# Reading a nanobody interface, swap by swap

The target is a DUF5062 family protein from Motilimonas, or possibly one domain of it: MKKVKNEAQLLKKALEIGLKYAAQRGYGQLEKYVTQKDKVEVVYRLLVQDKQITPLPADKEDSQQLKHKLIIWISKMLPADHELLK

The starting binder is a nanobody: QVQLQESGGGLEQPGGSLRLSCATSGVSSRIFFDGWYRQAPGKQRELVATFGSGGNTNYADFVEGRFTISRDNAKNTVYLQMNGLRPEDTAVYYCHALLYNYGTGRIGRYWGQGTQVTVSS

Predicted structure:
């Protein structure tokens, strides 16, 4: 798994945007009800379901790989000159 | 096919108690949170209580310590123990869950059919 610069900050941004996406889709205010680990999984599952990212193979759906998929996703969504991508 | 089935509603006196149950059945699924909403005639559906994925609970202010949410993971069942019932608690109570269905590969919100709770004055 390739390391991405600013991974912790990118993951935080991915969850911020992903949870807003979930709320807009009517899934509720997850921040009160769901652990950080499960927030990663919920956002991942929603993005796969809505075809925003491709799914991992079933045998590779561990926590670290789920986080990496979200990091790659948010890296493509941010402007190329964004400070987190430098 | 995921189904949420409520039970335990009925008629009660003020100050009485009821225990609502909601069983999730059908297929293997992962519940991220579940809980209870209610809807009185002519009013919007409102949150009563939530059982979160880490076991944390959340209650609406009107509960005032009278209701307790709990979960039996072995039975995939969430409960609402309702004590100190008041006439204003009269409503249809709906079970709700956010879950991922391993059989279909879909995440979504699911609701039960509702169970009537009536507290007579």
């Amino acid at each position: 798994m390739k390391k991405v610069k600013n991974e912790a900050q990118l993951l935080k941004k991915a969850l911020e945007i992903g949870l807003k996406y979930a709320a807009q889709r009517g899934y509720g205010q997850l921040e009160k009800y769901v652990t950080q680990k499960d927030k990663v999984e919920v956002v991942y599952r929603l993005l796969v379901q809505d075809k925003q990212i491709t799914p991992l193979p079933a045998d590779k759906e561990d926590s670290q790989q789920l986080k990496h998929k979200l990091i790659i996703w948010i890296s493509k969504m941010l402007p190329a000159d964004h400070e987190l991508l430098k | 096919q995921v189904q949420l089935q409520e039970s335990g509603g009925g008629l009660e006196q003020p100050g009485g108690s009821l225990r609502l149950s909601c069983a999730t059945s059908g297929v293997s699924s992962r519940i991220f949170f579940d809980g209870w909403y209610r809807q009185a005639p002519g009013k919007q559906r409102e949150l009563v209580a939530t059982f979160g994925s880490g076991g944390n609970t959340n209650y609406a202010d009107f509960v005032e310590g009278r209701f307790t949410i709990s979960r039996d993971n072995a039975k995939n069942t969430v409960y609402l123990q309702m004590n100190g019932l008041r006439p204003e608690d009269t409503a249809v109570y709906y079970c709700h869950a956010l879950l991922y269905n391993y059989g279909t590969g879909r995440i979504g919100r699911y609701w039960g059919q509702g169970t009537q709770v009536t507290v007579s004055s």

The site combines a loop-rich stretch of the target, G26 to T35, with a helical face carrying acidic D38 and E41, then V42, R45, L46 and Q49. The nanobody's three binding loops share this surface: CDR1 meets the acidic pair and target L30 and Y33, CDR2 lies along target K32 to T35, and CDR3 reaches from target Y27 to Q49. Numbering is sequential along each chain and follows no antibody scheme.

All structures and outcomes here are computed, and none has been measured in an experiment. Each trial starts from the best design so far, the baseline, and is judged against it.

## CDR1 and the loops beside it

Problem 1. What does R30N/Y100I/R106Q do to the starting binder?

Solution. It is predicted to be harmful, so the baseline stays. Binder R30 forms salt bridges with target D38 and E41, which neutral asparagine cannot do. The pose shifts: N30 only grazes target M77, and binder F32 leaves its patch on the helix. Position 100 moves from target R45 to Y21, and position 106 loses target Q49. The missing charge may unmoor CDR1, though no swap is isolated.

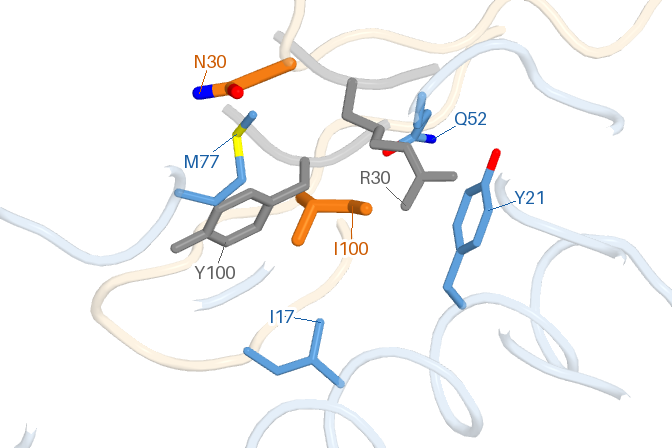
Y100I and R30N, with the old binder laid onto the new pose, old side chains in gray, new ones in orange and target I17, Y21, Q52 and M77 in blue. Throughout, dashed lines are the polar contacts of just the one model drawn; some don't hold up in repeat predictions, and the text doesn't count them.

Problem 2. How does F32L/S53P/N56L fare?

Solution. The prediction is very harmful, and the swaps are dropped. In the baseline, F32 rests against target D38, E41 and V42, while S53 and N56 hydrogen-bond to the target backbone at K32, Y33 and T35. The variant has no reliable placement. Proline lacks both serine's hydroxyl and its backbone NH, so it plausibly disrupts this pairing.

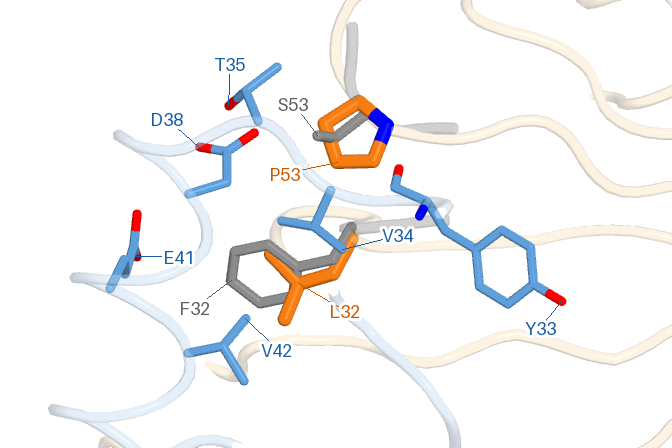
F32L and S53P laid onto the earlier pose, beside target Y33, T35, D38, E41 and V42.

Problem 3. What about F32G/G52E/G54P?

Solution. This set is predicted to be very harmful too, and is discarded. Glycine removes the ring at binder 32, while larger residues replace two glycines that skim target Y33 and T35. Lost packing and a crowded CDR2 turn are reasonable guesses, but there is no trustworthy pose to check them against.

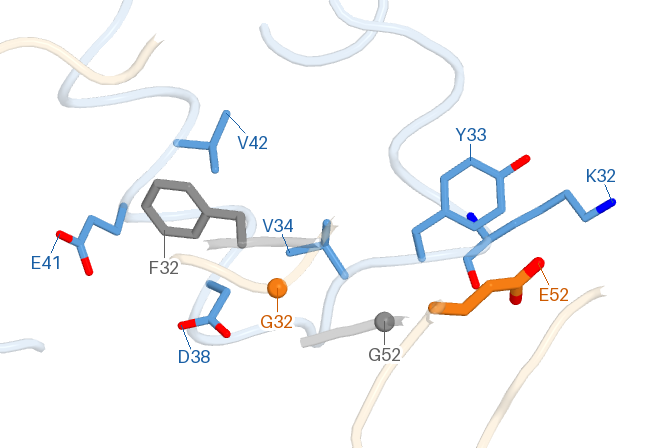
F32G and G52E laid onto the earlier pose, near target Y33, D38, E41 and V42.

Problem 4. Where does F33K/G105Y/R106Q lead?

Solution. It comes out as harmful in the prediction, leaving the baseline unchanged. Binder F33 lies against target L30 and Y33. Lysine keeps the L30 contact and hydrogen-bonds to the backbone of target Y27, but gives up the ring-to-ring packing. Binder Y105, like the glycine before it, merely brushes target Q49, and Q106 loosens the contact there. Binder G54 and N56 gain contacts with target Y33, while T50 loses that residue and I107 loses target L46.

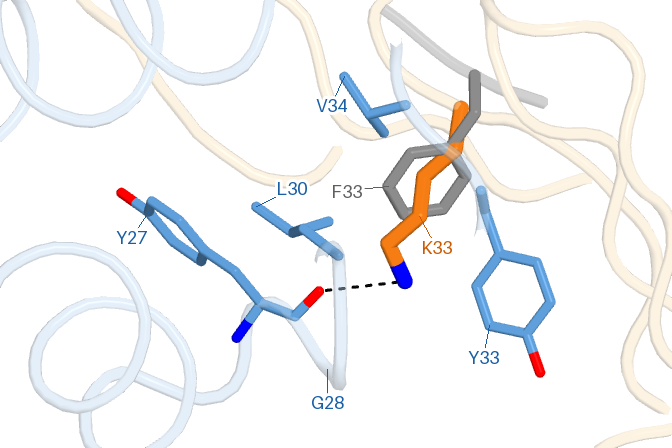
F33K among target Y27, L30, Y33 and V34.

Problem 5. What does F33Y do alone?

Solution. This swap is predicted to be helpful and enters the baseline. The ring still sits against target L30 and Y33, now also meets target Y27 and V34, and gains a hydrogen bond to the Y27 backbone. Lysine reaches that backbone too, so tyrosine's likely advantage is that it adds the polar contact while keeping aromatic packing.

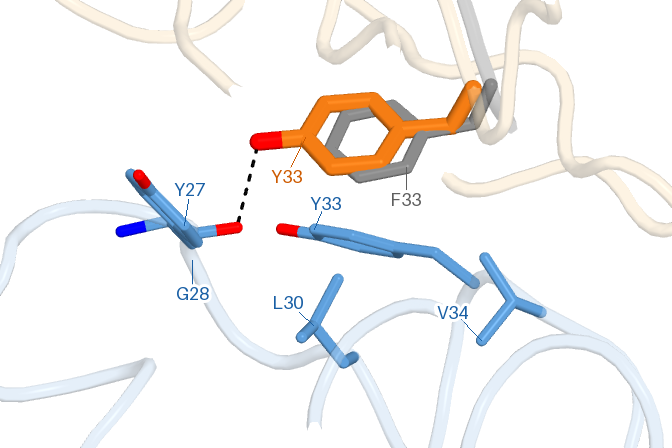
F33Y among target Y27, L30, Y33 and V34.

## CDR3 on the helix, CDR2 at target Y33

Problem 6. How does the binder respond to R30K/N58Y/I107L?

Solution. Together the swaps are predicted to be very harmful, and the baseline stands. They alter three contacts at once: the salt bridges to target D38 and E41, the packing on target Y33, and the fit against target Y27, V42 and R45. No dependable pose emerges, so the contacts cannot assign blame.

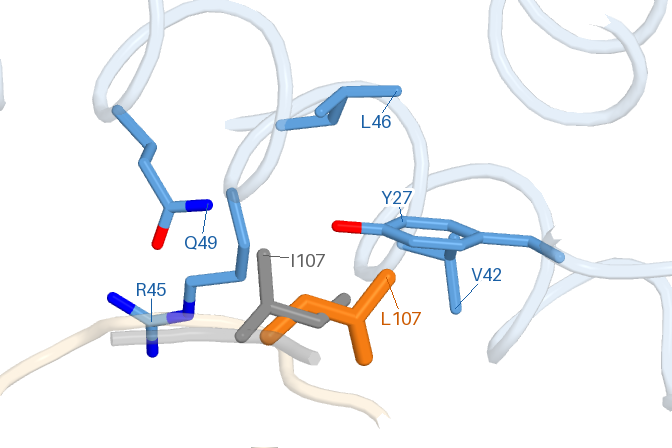
I107L laid onto the earlier pose, near target Y27, V42, R45, L46 and Q49.

Problem 7. And I107L by itself?

Solution. It is predicted to be harmful and is not kept. Binder I107 nestles against target Y27, V42 and R45, and its backbone hydrogen-bonds to Y27 and Q49. Leucine trades V42 and R45 for L46 and loses the bond to Y27, while binder Y33 slips off target V34. The two side chains are isomers, so the position of the branch seems to matter.

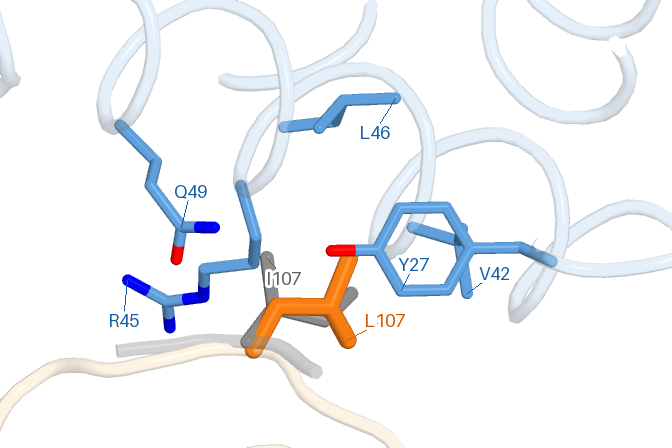
I107L beside target Y27, V42, R45, L46 and Q49.

Problem 8. What follows from T50V/G108L?

Solution. The predicted effect is harmful, so the pair is set aside. Valine touches target Y33 as threonine does, and L108 makes only glancing contact with target Y27 and Q49, little more than glycine manages. Binder Y33 again loses target V34. These small changes do not clearly explain the result.

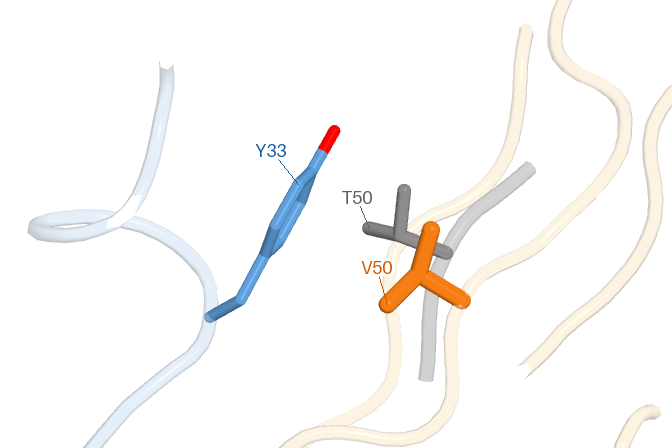
T50V next to target Y33.

Problem 9. How does R106Y/I107L/R109H compare with the baseline?

Solution. It is predicted to be harmless, roughly a tie, and the baseline is retained. Y106 keeps the contact with target Q49, and H109 keeps those with target G26 and Y27. L107 again moves to target L46, this time with both backbone bonds intact. Binder S53 gains packing on target D38, but R30 loses target E41, and binder Y33 loses target L30 and its bond to target Y27. Since I107L alone is unfavorable, its companions apparently compensate.

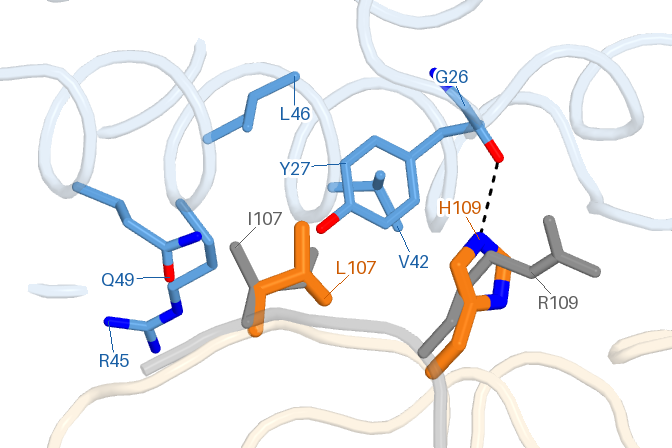
I107L and R109H near target G26, Y27, V42, R45, L46 and Q49.

## CDR2 along the target backbone

Problem 10. What happens with S53H?

Solution. The swap is predicted to be harmful, and serine stays. S53 pairs backbone to backbone with target Y33 and also hydrogen-bonds to target D38 and the T35 backbone. Histidine loses these bonds and scarcely reaches D38, while binder I107 loses its packing on target Y27. The ring is probably too large for a niche that suits a hydroxyl.

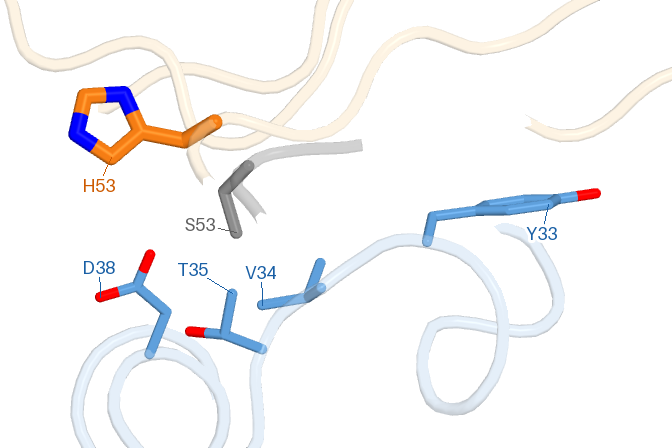
S53H beside target Y33, V34, T35 and D38.

Problem 11. What does S53Q/N58W bring?

Solution. A very harmful result is predicted, and neither swap is carried forward. The variant cannot be placed with confidence. Glutamine can hydrogen-bond but may be too long to stand in for serine, and tryptophan adds bulk where N58 meets target Y33. Either could contribute.

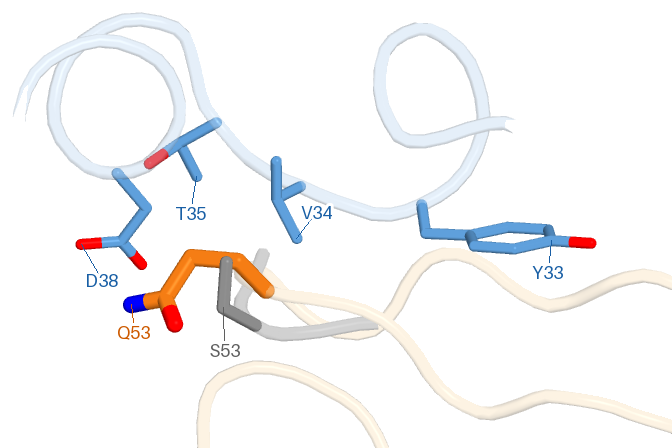
S53Q laid onto the earlier pose, beside target Y33, V34, T35 and D38.

Problem 12. How does N58Y/G105S/R106Y turn out?

Solution. The trio is predicted to be helpful and becomes the baseline. Where N58 touches only target Y33, Y58 lies against both K32 and Y33 and hydrogen-bonds to the K32 backbone, a bond that binder N56 gives up. S105 still only grazes target Q49, and Y106 packs there as arginine does. Binder S53 gains packing on target D38, and binder Y33 loses target V34. The broader contact at 58 is a plausible cause, but the credit belongs to the set.

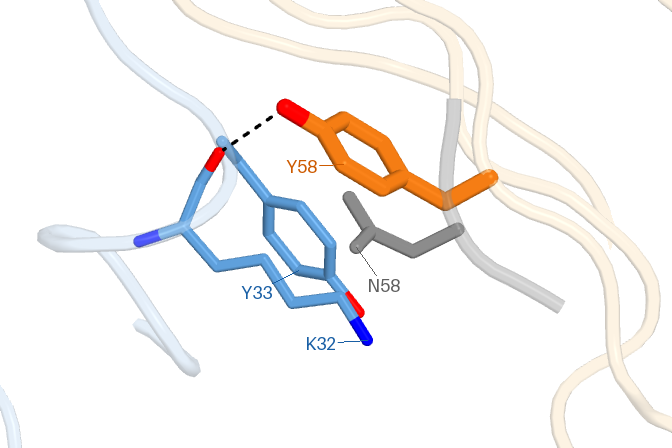
N58Y against target K32 and Y33.

## The acidic patch and its flanks

Problem 13. What is the effect of F32R/G54Y/Y58E?

Solution. It is predicted to be very harmful, so the baseline holds, and no credible pose appears. Arginine might seem to suit target D38 and E41, but it replaces a ring that also covers nonpolar V42. E58 removes the ring lying on target K32 and Y33, and Y54 adds bulk near target T35. Any of these may matter.

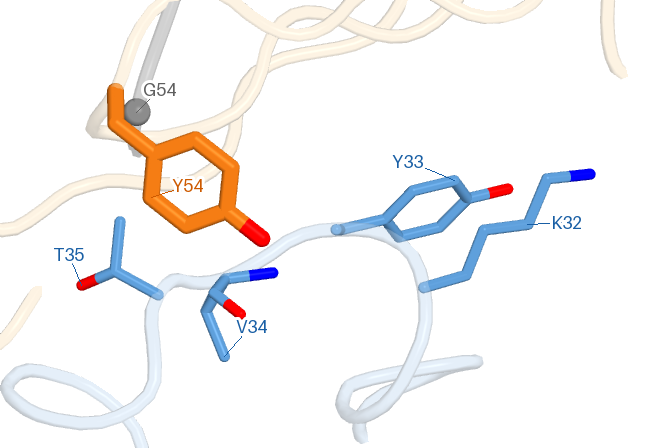
G54Y laid onto the earlier pose, near target K32, Y33, V34 and T35.

Problem 14. How about F32Y/Y100N?

Solution. This pair is also predicted to be very harmful and is left behind. Y32 keeps phenylalanine's packing and adds a hydrogen bond to target E41, while N100 still touches target R45. Elsewhere, binder Y58 and I107 lose hydrogen bonds to target K32 and Y27 respectively, and S53 loses target V34. A local gain can accompany losses across the interface. Removing the ring from beside target R45 may also be costly.

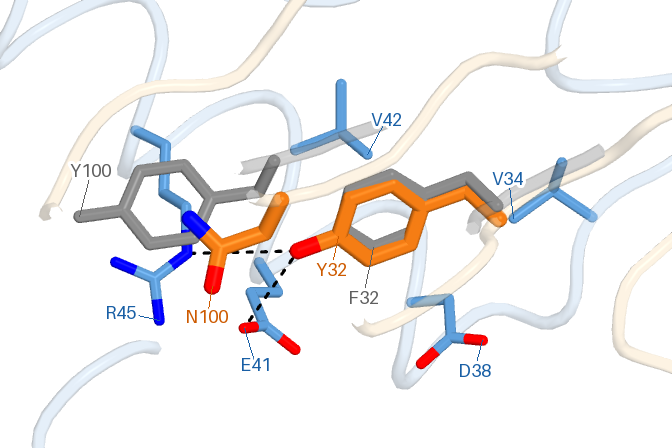
F32Y and Y100N near target V34, D38, E41, V42 and R45.

Problem 15. What does R30K/R109T do?

Solution. The prediction is helpful, and both swaps join the baseline. K30 preserves the salt bridges to target D38 and E41, without arginine's packing on E41. T109 stays against target Y27 but drops the hydrogen bond to the backbone of target G26. Lysine's charge appears sufficient at 30, although the contacts do not explain the gain.

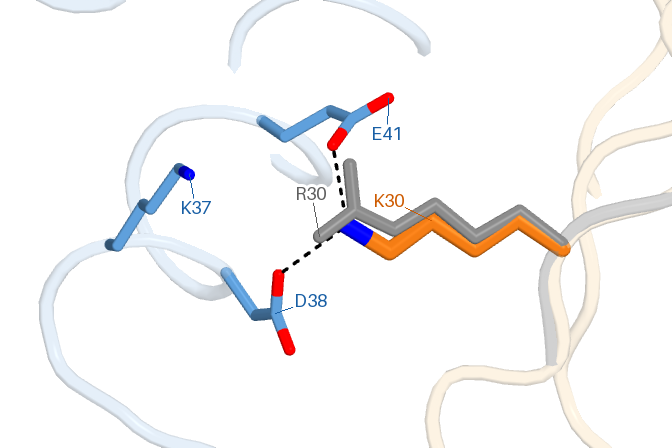
R30K facing target K37, D38 and E41.

Problem 16. Where does G52H/Y100F/I107D leave the binder?

Solution. The combination is predicted to be very harmful and is not adopted. With no convincing pose, the reasons are inferred. Aspartate puts a charge where isoleucine covers target Y27, V42 and R45, and histidine may crowd target Y33. F100 removes only a hydroxyl from the ring beside R45.

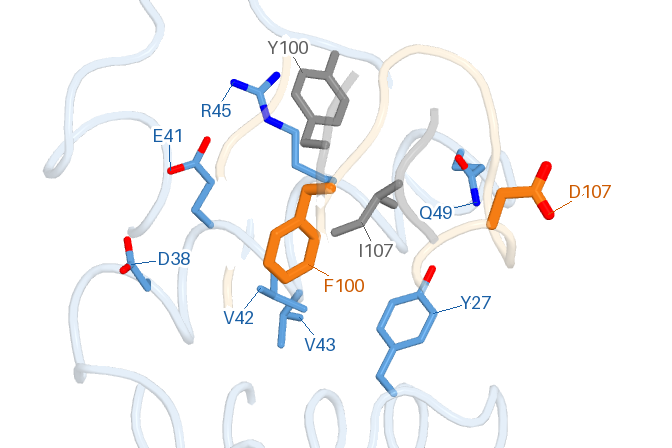
I107D and Y100F laid onto the earlier pose, near target Y27, V42, R45 and Q49.

## The whole interface

The best design comes from trial 15 and carries R30K/F33Y/N58Y/G105S/R106Y/R109T. It is predicted to be far better than the start, with a confidently modelled interface.

Its sequence is: QVQLQESGGGLEQPGGSLRLSCATSGVSSKIFYDGWYRQAPGKQRELVATFGSGGNTYYADFVEGRFTISRDNAKNTVYLQMNGLRPEDTAVYYCHALLYNYGTSYIGTYWGQGTQVTVSS

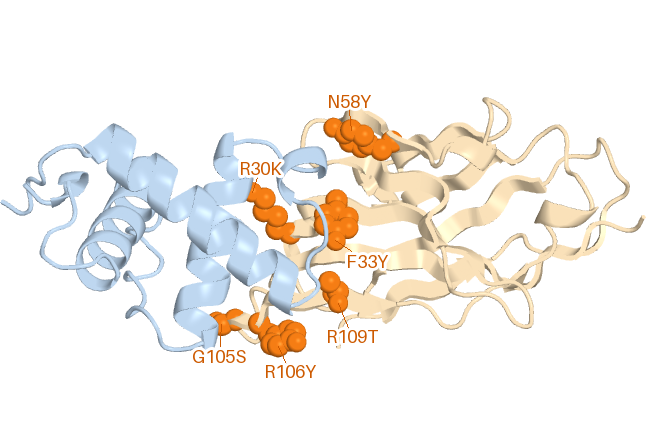
The final complex, with the target pale blue, the binder pale orange and side chains that differ from the start as orange spheres.

What does this target want from a binder? In CDR1, the predictions favor a positive charge at 30 facing target D38 and E41, phenylalanine at 32 against the helix, and tyrosine at 33, which packs while reaching the backbone of target Y27. F33Y is the only gain traced to a single swap.

In CDR2, they favor a small hydrogen-bonding serine at 53 and, within a successful set, tyrosine at 58 over target K32 and Y33. In CDR3, they favor isoleucine at 107 against target Y27, V42 and R45. The best design supports it with L98 on target Y27 and V42, Y100 on R45, Y106 on Q49 and T109 on Y27.

The predictions disfavor larger residues at binder 53. They also disfavor replacing G52, G54, F32 or Y100, or putting a charge at 107, although that evidence comes entirely from combined swaps.